# Single edits to a minibinder against rubrerythrin-2

The target was rubrerythrin-2 from *Clostridium*.

Target sequence: MSVKNAMTVDFLSSAYGGESMAHMRYTIWGDSAEKDGYPNIARLFRGIAYAEWCHAKNHFNVLNEQLGDKTVAAGAIFGHTNIVENLQGAIDGELHEIDQMYPVYLETAKFQNESDAQRSFHYALEAEKIHAKMFKDAQDMAKQQKDISDETIYVCPICGFTEIGDNVENCPVCGAKKDIFKSF

Starting binder sequence: NWERDAEILKGVEDDKEKVELAKKLIKKYPGNKDFLQAFVHVMGFVPFNKEASDLAKEGLKLLRQ

Co-folded model of the target and the binder:
Amino acid sequence: MSVKNAMTVDFLSSAYGGESMAHMRYTIWGDSAEKDGYPNIARLFRGIAYAEWCHAKNHFNVLNEQLGDKTVAAGAIFGHTNIVENLQGAIDGELHEIDQMYPVYLETAKFQNESDAQRSFHYALEAEKIHAKMFKDAQDMAKQQKDISDETIYVCPICGFTEIGDNVENCPVCGAKKDIFKSF
Amino acid sequence: NWERDAEILKGVEDDKEKVELAKKLIKKYPGNKDFLQAFVHVMGFVPFNKEASDLAKEGLKLLRQ
């Protein structure tokens, strides 16, 4: 069912913009991490960048019957410094989405009975909680001038759930079987 | 009126000023469902501002009453 409420349309559009920028930011920071000698943190950035692409795609697809173009406004984080500070930027961005942005967007979609938007916001919110912890753990390692585990990183393409190592049979967020997960 | 106040709130460019005005306006219109929807819309877009997000959540709580 297409989105009917203008407020939910605008929140989906903003989330689409923010997730698209997060995807780009994490791709750039992944390249920086590899150049700085942290290939496994680079893979983490690239895996989570893919997860942000999945979030943006889900938001875009909920808007699929919205015709025409529009200006999209979203909060952005800029900066390209050392690995510890780039990871801090990632943590700050994830916490903003967890604590501020998605709670408002999700509760608005619930109030307006926009079930597809609700699912899209819910998937992103739950994945971002996982991403924030992973970035925090990576930052703690980088502060010690250490990389993270070289185990394969898996990302659920439905919701953006991310894990280091093969630990689940089904995505704990959306239920998808692990056989569709993307490897990094 | 509530429509004018919502447009003024939307037009405030400085986020600190917007938050301070929002605190006054949510108390002025606590039962006006039309104002509260516009309020949530405006305050939900203020990025990287915990007070703005908390005010949007308060507006949603009032809407559910």
């Amino acid at each position: 069912m297409s989105v009917k409420n203008a407020m939910t349309v605008d929140f989906l559009s903003s989330a689409y913009g923010g997730e698209s920028m997060a995807h780009m930011r994490y791709t750039i920071w992944g390249d920086s991490a590899e150049k700085d000698g942290y290939p496994n943190i680079a893979r983490l950035f690239r895996g989570i960048a893919y997860a942000e692409w999945c979030h943006a795609k889900n938001h875009f697809n909920v808007l699929n019957e919205q015709l025409g173009d529009k200006t999209v406004a979203a909060g952005a984080i800029f900066g390209h410094t050392n690995i510890v500070e780039n990871l801090q930027g990632a943590i700050d961005g994830e916490l903003h989405e967890i604590d501020q942005m998605y709670p408002v967007y999700l509760e608005t979609a619930k109030f307006q009975n926009e079930s597809d938007a609700q699912r899209s916001f819910h998937y992103a919110l739950e994945a971002e909680k996982i991403h924030a912890k992973m970035f925090k753990d990576a930052q703690d390692m980088a502060k010690q001038q250490k990389d993270i585990s070289d185990e394969t990183i898996y990302v659920c393409p439905i919701c953006g759930f991310t894990e280091i190592g093969d630990n689940v049979e089904n995505c704990p967020v959306c239920g998808a079987k692990k056989d569709i997960f993307k490897s990094f | 009126n509530w429509e004018r106040d919502a447009e003024i709130l939307k037009g405030v460019e400085d986020d600190k000023e917007k938050v301070e005005l929002a605190k006054k306006l949510i108390k002025k219109y606590p039962g006006n469902k039309d104002f509260l929807q516009a309020f949530v819309h405006v305050m939900g877009f203020v990025p990287f501002n915990k007070e703005a997000s908390d005010l949007a959540k308060e507006g949603l709580k009032l809407l559910r009453q």

All structures and outcomes described here were computed, and none was confirmed by experiment.

## L60→F

The predicted effect of L60→F on binding was detrimental, and the starting design remained the incumbent, the best design so far. From the binder's fourth helix, leucine had rested against target V104, E107 and T108. Phenylalanine kept the latter two but exchanged V104 for target F111, suggesting that the larger ring fitted this spot less well.

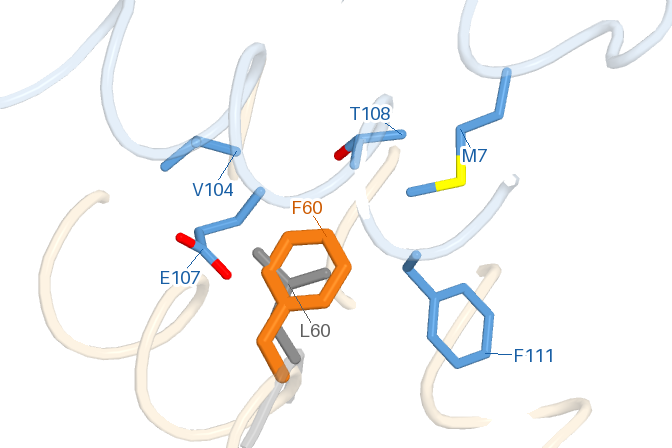
L60→F beside target V104, E107, T108 and F111, with the old side chain in gray, the new one in orange and target residues in blue. Dashes in these pictures mark polar contacts in a single prediction; the text follows the consensus of the predictions, so the two can differ.

## K50→P

With K50→P, the binder ranked above the incumbent in predicted binding, and the edit was carried forward. Lysine, early in the fourth helix, had formed a backbone hydrogen bond with target Q100, whereas proline packed against that residue. Proline restricts the backbone and is often tolerated where a helix begins, so it may have steadied the junction with the preceding loop.

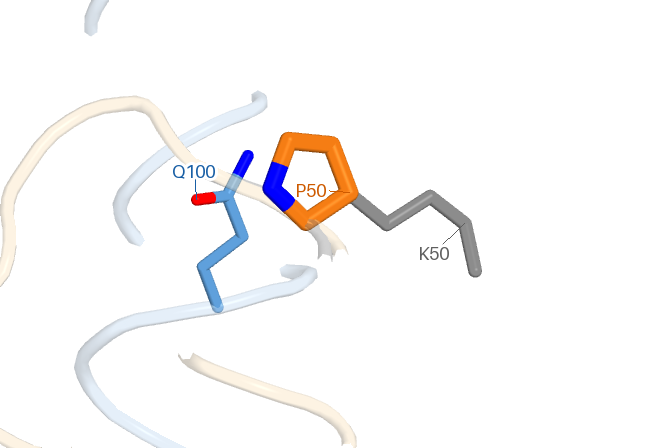
K50→P beside target Q100.

## R64→L

Judged against the incumbent, R64→L conferred greatly diminished predicted binding and was discarded. In the incumbent, this fourth-helix arginine only grazed target F111, and leucine made fuller contact, so the immediate contacts did not explain the decline. Arginine had, however, formed a salt bridge with target E107 in the starting design, a pairing unavailable to leucine.

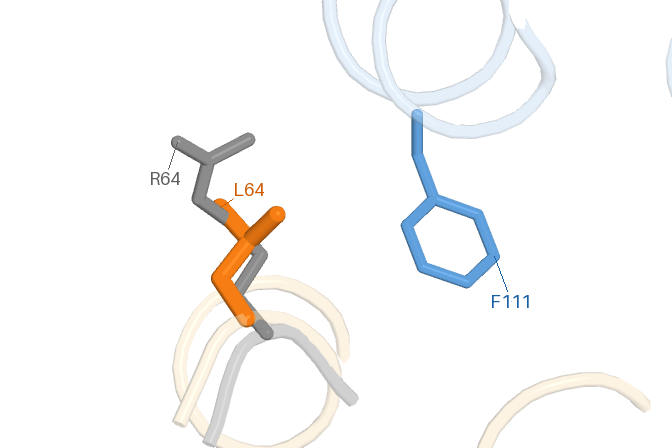
R64→L beside target F111.

## F48→I

Our calculations indicated that F48→I disfavored complex formation, so phenylalanine stayed. From the loop between the binder's third and fourth helices, F48 had contacted target G75, A76, I77 and H96, with a backbone hydrogen bond to H96. Isoleucine retained only the packing against G75 and H96, and binder P47 also lost touch with target G75. The shorter, β-branched side chain probably could not cover the same surface.

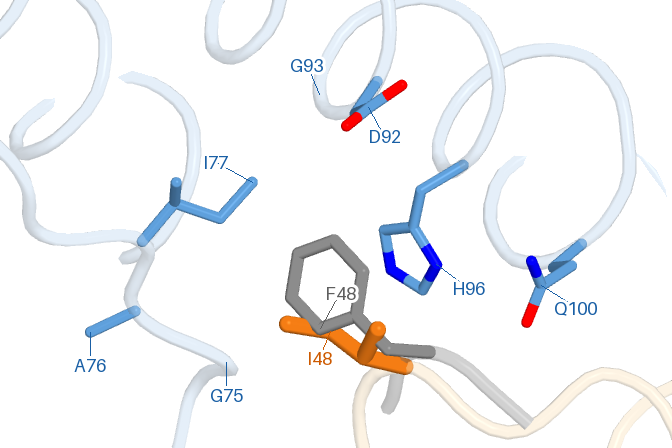
F48→I with target G75, A76, I77 and H96.

## F48→L

Against the target, the F48→L mutant was predicted to perform worse than the incumbent and was set aside. Leucine reached target G75, I77 and H96 but lost A76 and the backbone hydrogen bond to H96. Binder S53 also lost its hydrogen bond to the backbone of target Q100. Hydrophobicity alone therefore seemed insufficient to replace the flat aromatic ring.

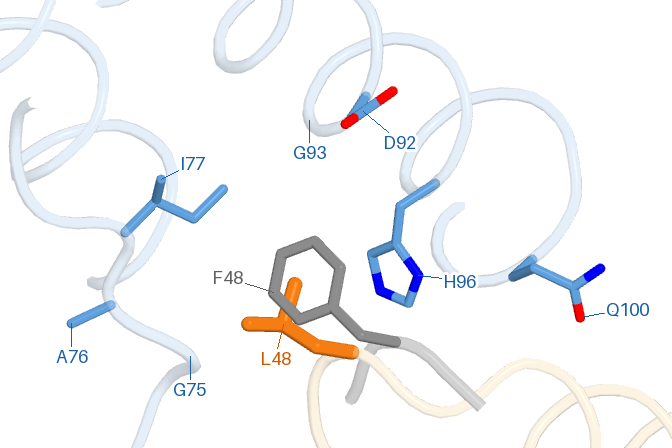
F48→L with target G75, A76, I77, H96 and Q100.

## Q37→M

The next edit was Q37→M. Relative to the incumbent, predicted affinity was raised, and methionine was retained alongside P50. Both side chains, projecting from the third helix, merely brushed target M7 and Q112. Elsewhere, binder H41 gained contact with target F11, while binder F48 lost target A76. A less polar residue may have suited the neighborhood of M7, but the contacts offered no clear explanation.

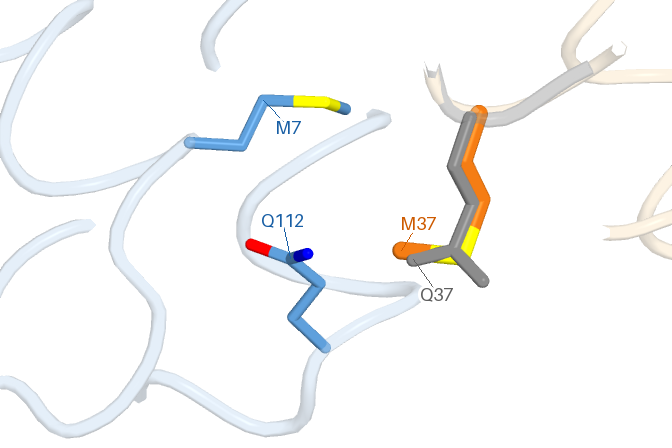
Q37→M near target M7 and Q112.

## L60→S

The computed effect of L60→S on binding was strongly detrimental, and the incumbent stood. Leucine had spanned target V104, E107 and T108, but the mutant could not be placed reliably on the target, leaving its contacts unknown. Small, polar serine presumably offered too little packing surface. Together with the phenylalanine result, this suggested a preference for a medium-sized aliphatic side chain.

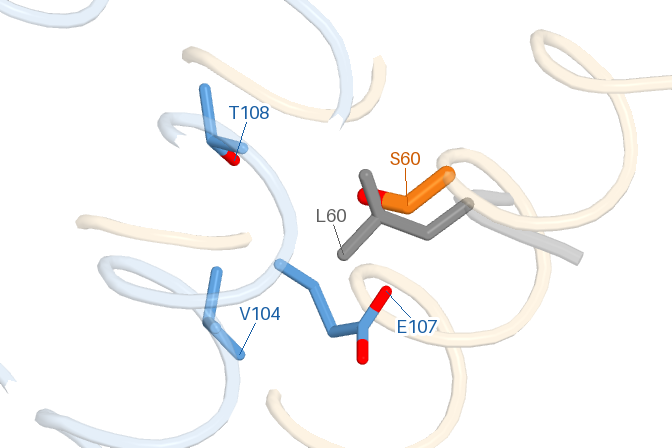
L60→S with target V104, E107 and T108.

## S53→L

With S53→L, the binder ranked far below the incumbent in predicted binding, and the edit was dropped. The fourth-helix serine had both touched target Q100 and hydrogen-bonded to its backbone. Leucine preserved the contact but had no hydroxyl for the bond. Binder F48 also lost its backbone hydrogen bond to target H96, and binder L60 lost target T108, as though the added bulk had shifted the surrounding interface.

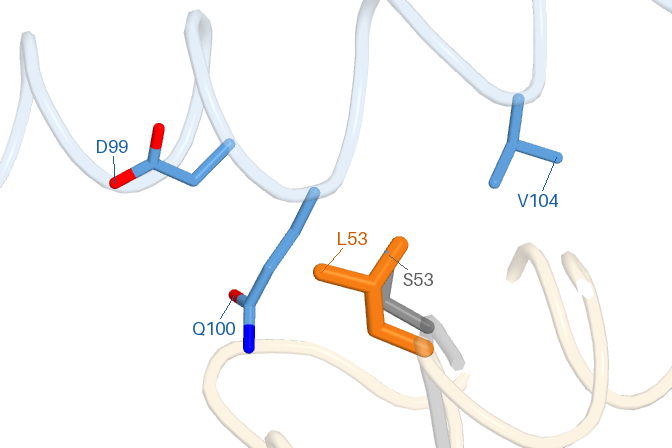
S53→L near target D99, Q100 and V104.

## F48→L in the M37 background

Judged against the incumbent, which now carried M37, F48→L conferred sharply diminished predicted binding and was not kept. Leucine held target G75 and H96 but gave up I77 and the backbone hydrogen bond to H96. Binder N49 and S53 both lost their hydrogen bonds with target Q100. The ring thus appeared to help position neighboring polar groups as well as making its own contacts.

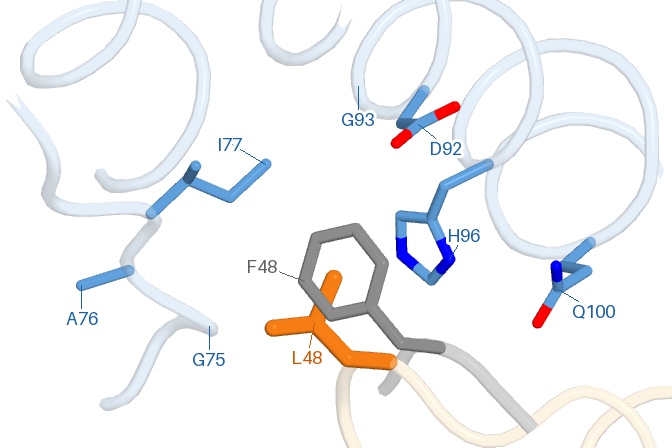
F48→L with target G75, I77, H96 and Q100.

## R64→M

Our calculations indicated that R64→M disfavored complex formation, and arginine was retained. In this incumbent, R64 formed a salt bridge with target E107, which methionine replaced with packing against target F111. Both hydrophobic replacements had now reached F111 and fared worse, suggesting that a positive charge near E107 was worth more.

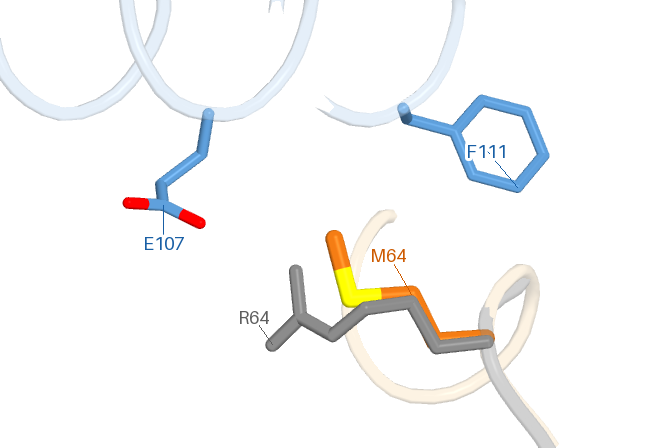
R64→M beside target E107 and F111.

## G59→A

Against the target, the G59→A mutant was predicted to perform about on par with the incumbent, which stayed in place. Neither residue made a consistent target contact from this fourth-helix position. Binder V40 gained target F11 as binder H41 lost it, and binder F48 regained target A76. Alanine generally favors helices more than glycine does, but no benefit was evident here.

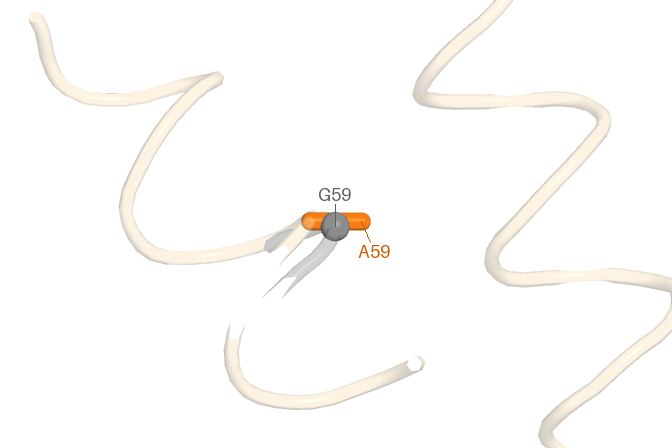
G59→A, with no target residue close enough to be drawn.

## S53→D

The following mutant carried S53→D. Relative to the incumbent, its predicted affinity was greatly lowered, and it was rejected. Aspartate still touched target Q100 but lacked serine's hydrogen bond to the backbone. Binder F48 gained target A76 but lost its bond to target H96, while binder H41 and P47 parted from target F11 and G75, respectively. Leucine and aspartate are both larger than serine and normally lack a side-chain hydrogen-bond donor, so either feature could explain their shared outcome.

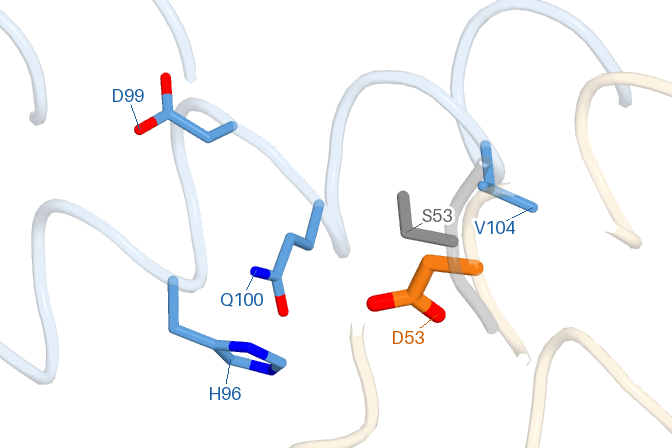
S53→D among target H96, D99, Q100 and V104.

## P47→F

The predicted effect of P47→F on binding was favorable, and the edit joined M37 and P50 in the incumbent. The loop proline had contacted only target G75, whereas phenylalanine lay against A73, A74, G75 and H96. Binder F45 additionally reached target A73, and binder F48 recovered target A76. A second aromatic ring in this loop plausibly covered surface that proline had left exposed.

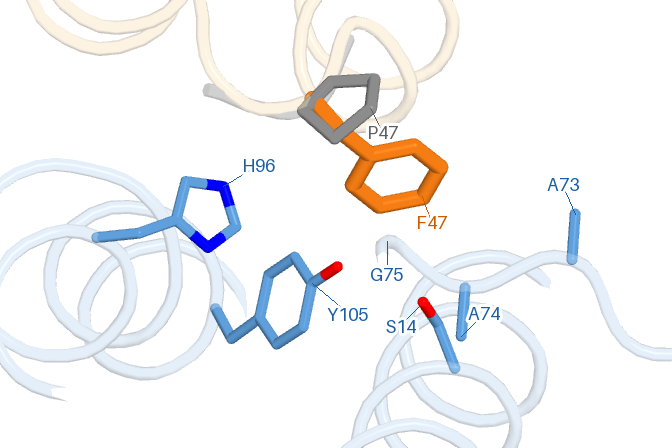
P47→F with target A73, A74, G75 and H96.

## L63→F

With L63→F, the binder ranked below the incumbent in predicted binding, so leucine remained. Both residues met target F111 from the fourth helix, and the ring found no new partner. Meanwhile, binder M37 lost target Q112 and binder L60 lost target T108. The extra volume may have disturbed neighboring packing more than an aromatic pairing could repay.

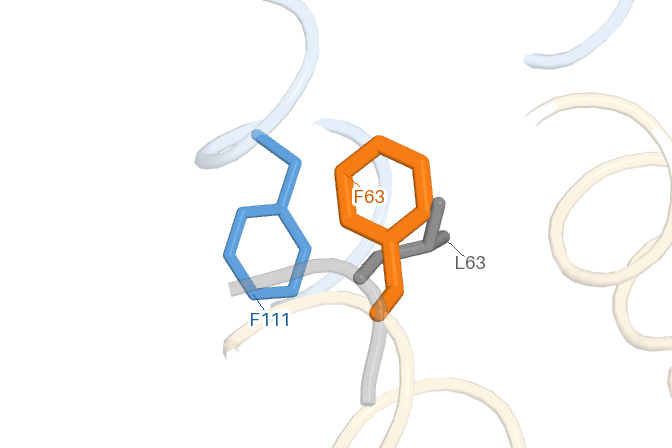
L63→F beside target F111.

## V40→L

Judged against the incumbent, V40→L conferred essentially no change in predicted binding and was not adopted. The third-helix valine had touched target M7, whereas leucine met target T108, as did binder M37. New backbone hydrogen bonds joined binder G44 to target Y105 and binder V46 to target Q100. However, binder P50 and A56 lost their packing against target Q100 and V104, respectively, and binder S53 lost its bond to Q100. These gains and losses may have roughly cancelled.

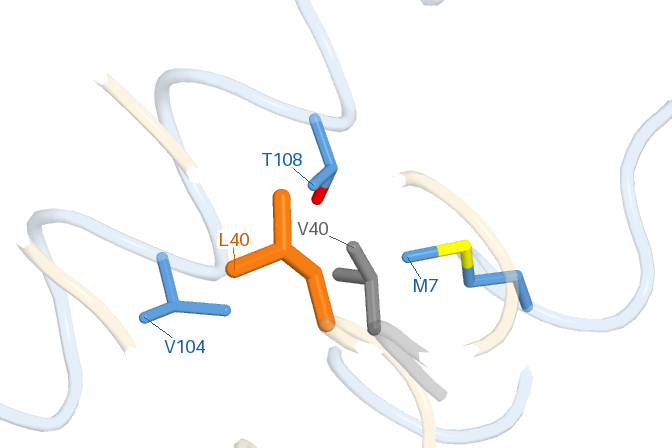
V40→L near target M7, V104 and T108.

## N49→L

Our calculations indicated that N49→L was approximately neutral toward complex formation, leaving the incumbent unchanged. Both loop residues made a backbone hydrogen bond with target Q100, an interaction that apparently did not require the asparagine amide. Further backbone bonds linked binder G44 to target Y105 and binder V46 and F48 to Q100, while binder P50 lost its Q100 contact. The added bonds brought no evident net advantage.

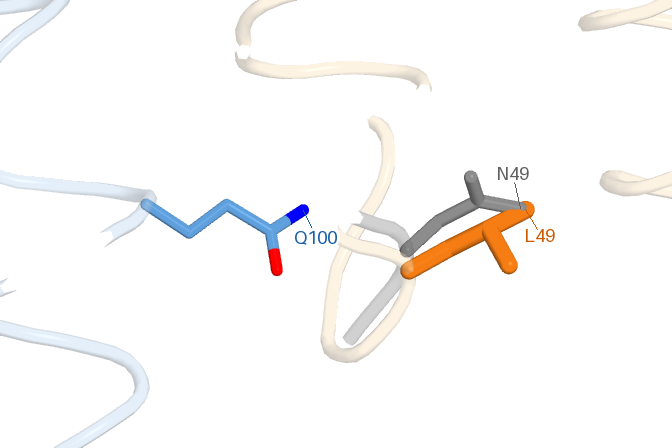
N49→L beside target Q100.

## The design with Q37→M, P47→F and K50→P

The best design overall combined these three edits. Its predicted binding was far better than that of the starting design, and its interface was modelled with confidence.

Final binder sequence: NWERDAEILKGVEDDKEKVELAKKLIKKYPGNKDFLMAFVHVMGFVFFNPEASDLAKEGLKLLRQ

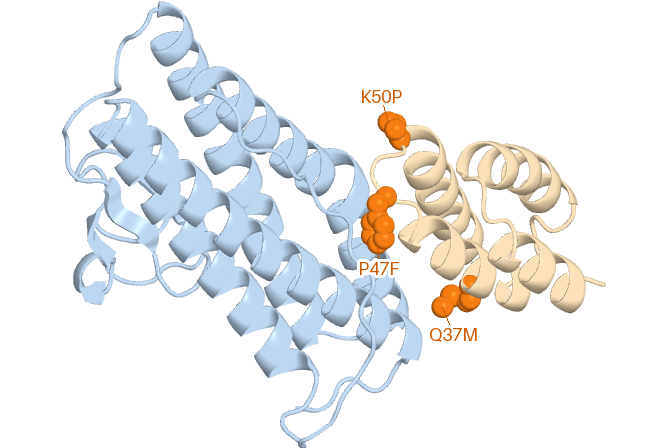
The final complex, with the target in pale blue, the binder in pale orange and the side chains that differ from the start as orange spheres.

The predictions favored a binder with an aromatic loop between two contacting helices. Binder F47 and F48 together covered target A73 through I77 and H96, while V40, H41 and F45 in the third helix engaged the target patch of M7, D10, F11 and S14. Methionine was preferred to glutamine at binder position 37, which finally lay against target F111 and Q112, and proline to lysine at position 50, beside target Q100.

Along the binder's fourth helix, the predictions favored a small hydrogen-bond donor at position 53 for the backbone of target Q100, leucine at 60 for target V104, E107 and T108, leucine at 63 for target F111, and positively charged arginine at 64 for target E107. They argued against aliphatic replacements for F48, larger or acidic residues at 53, a small polar residue at 60, aromatic bulk at 60 or 63, and trading the charge at 64 for hydrophobic contact.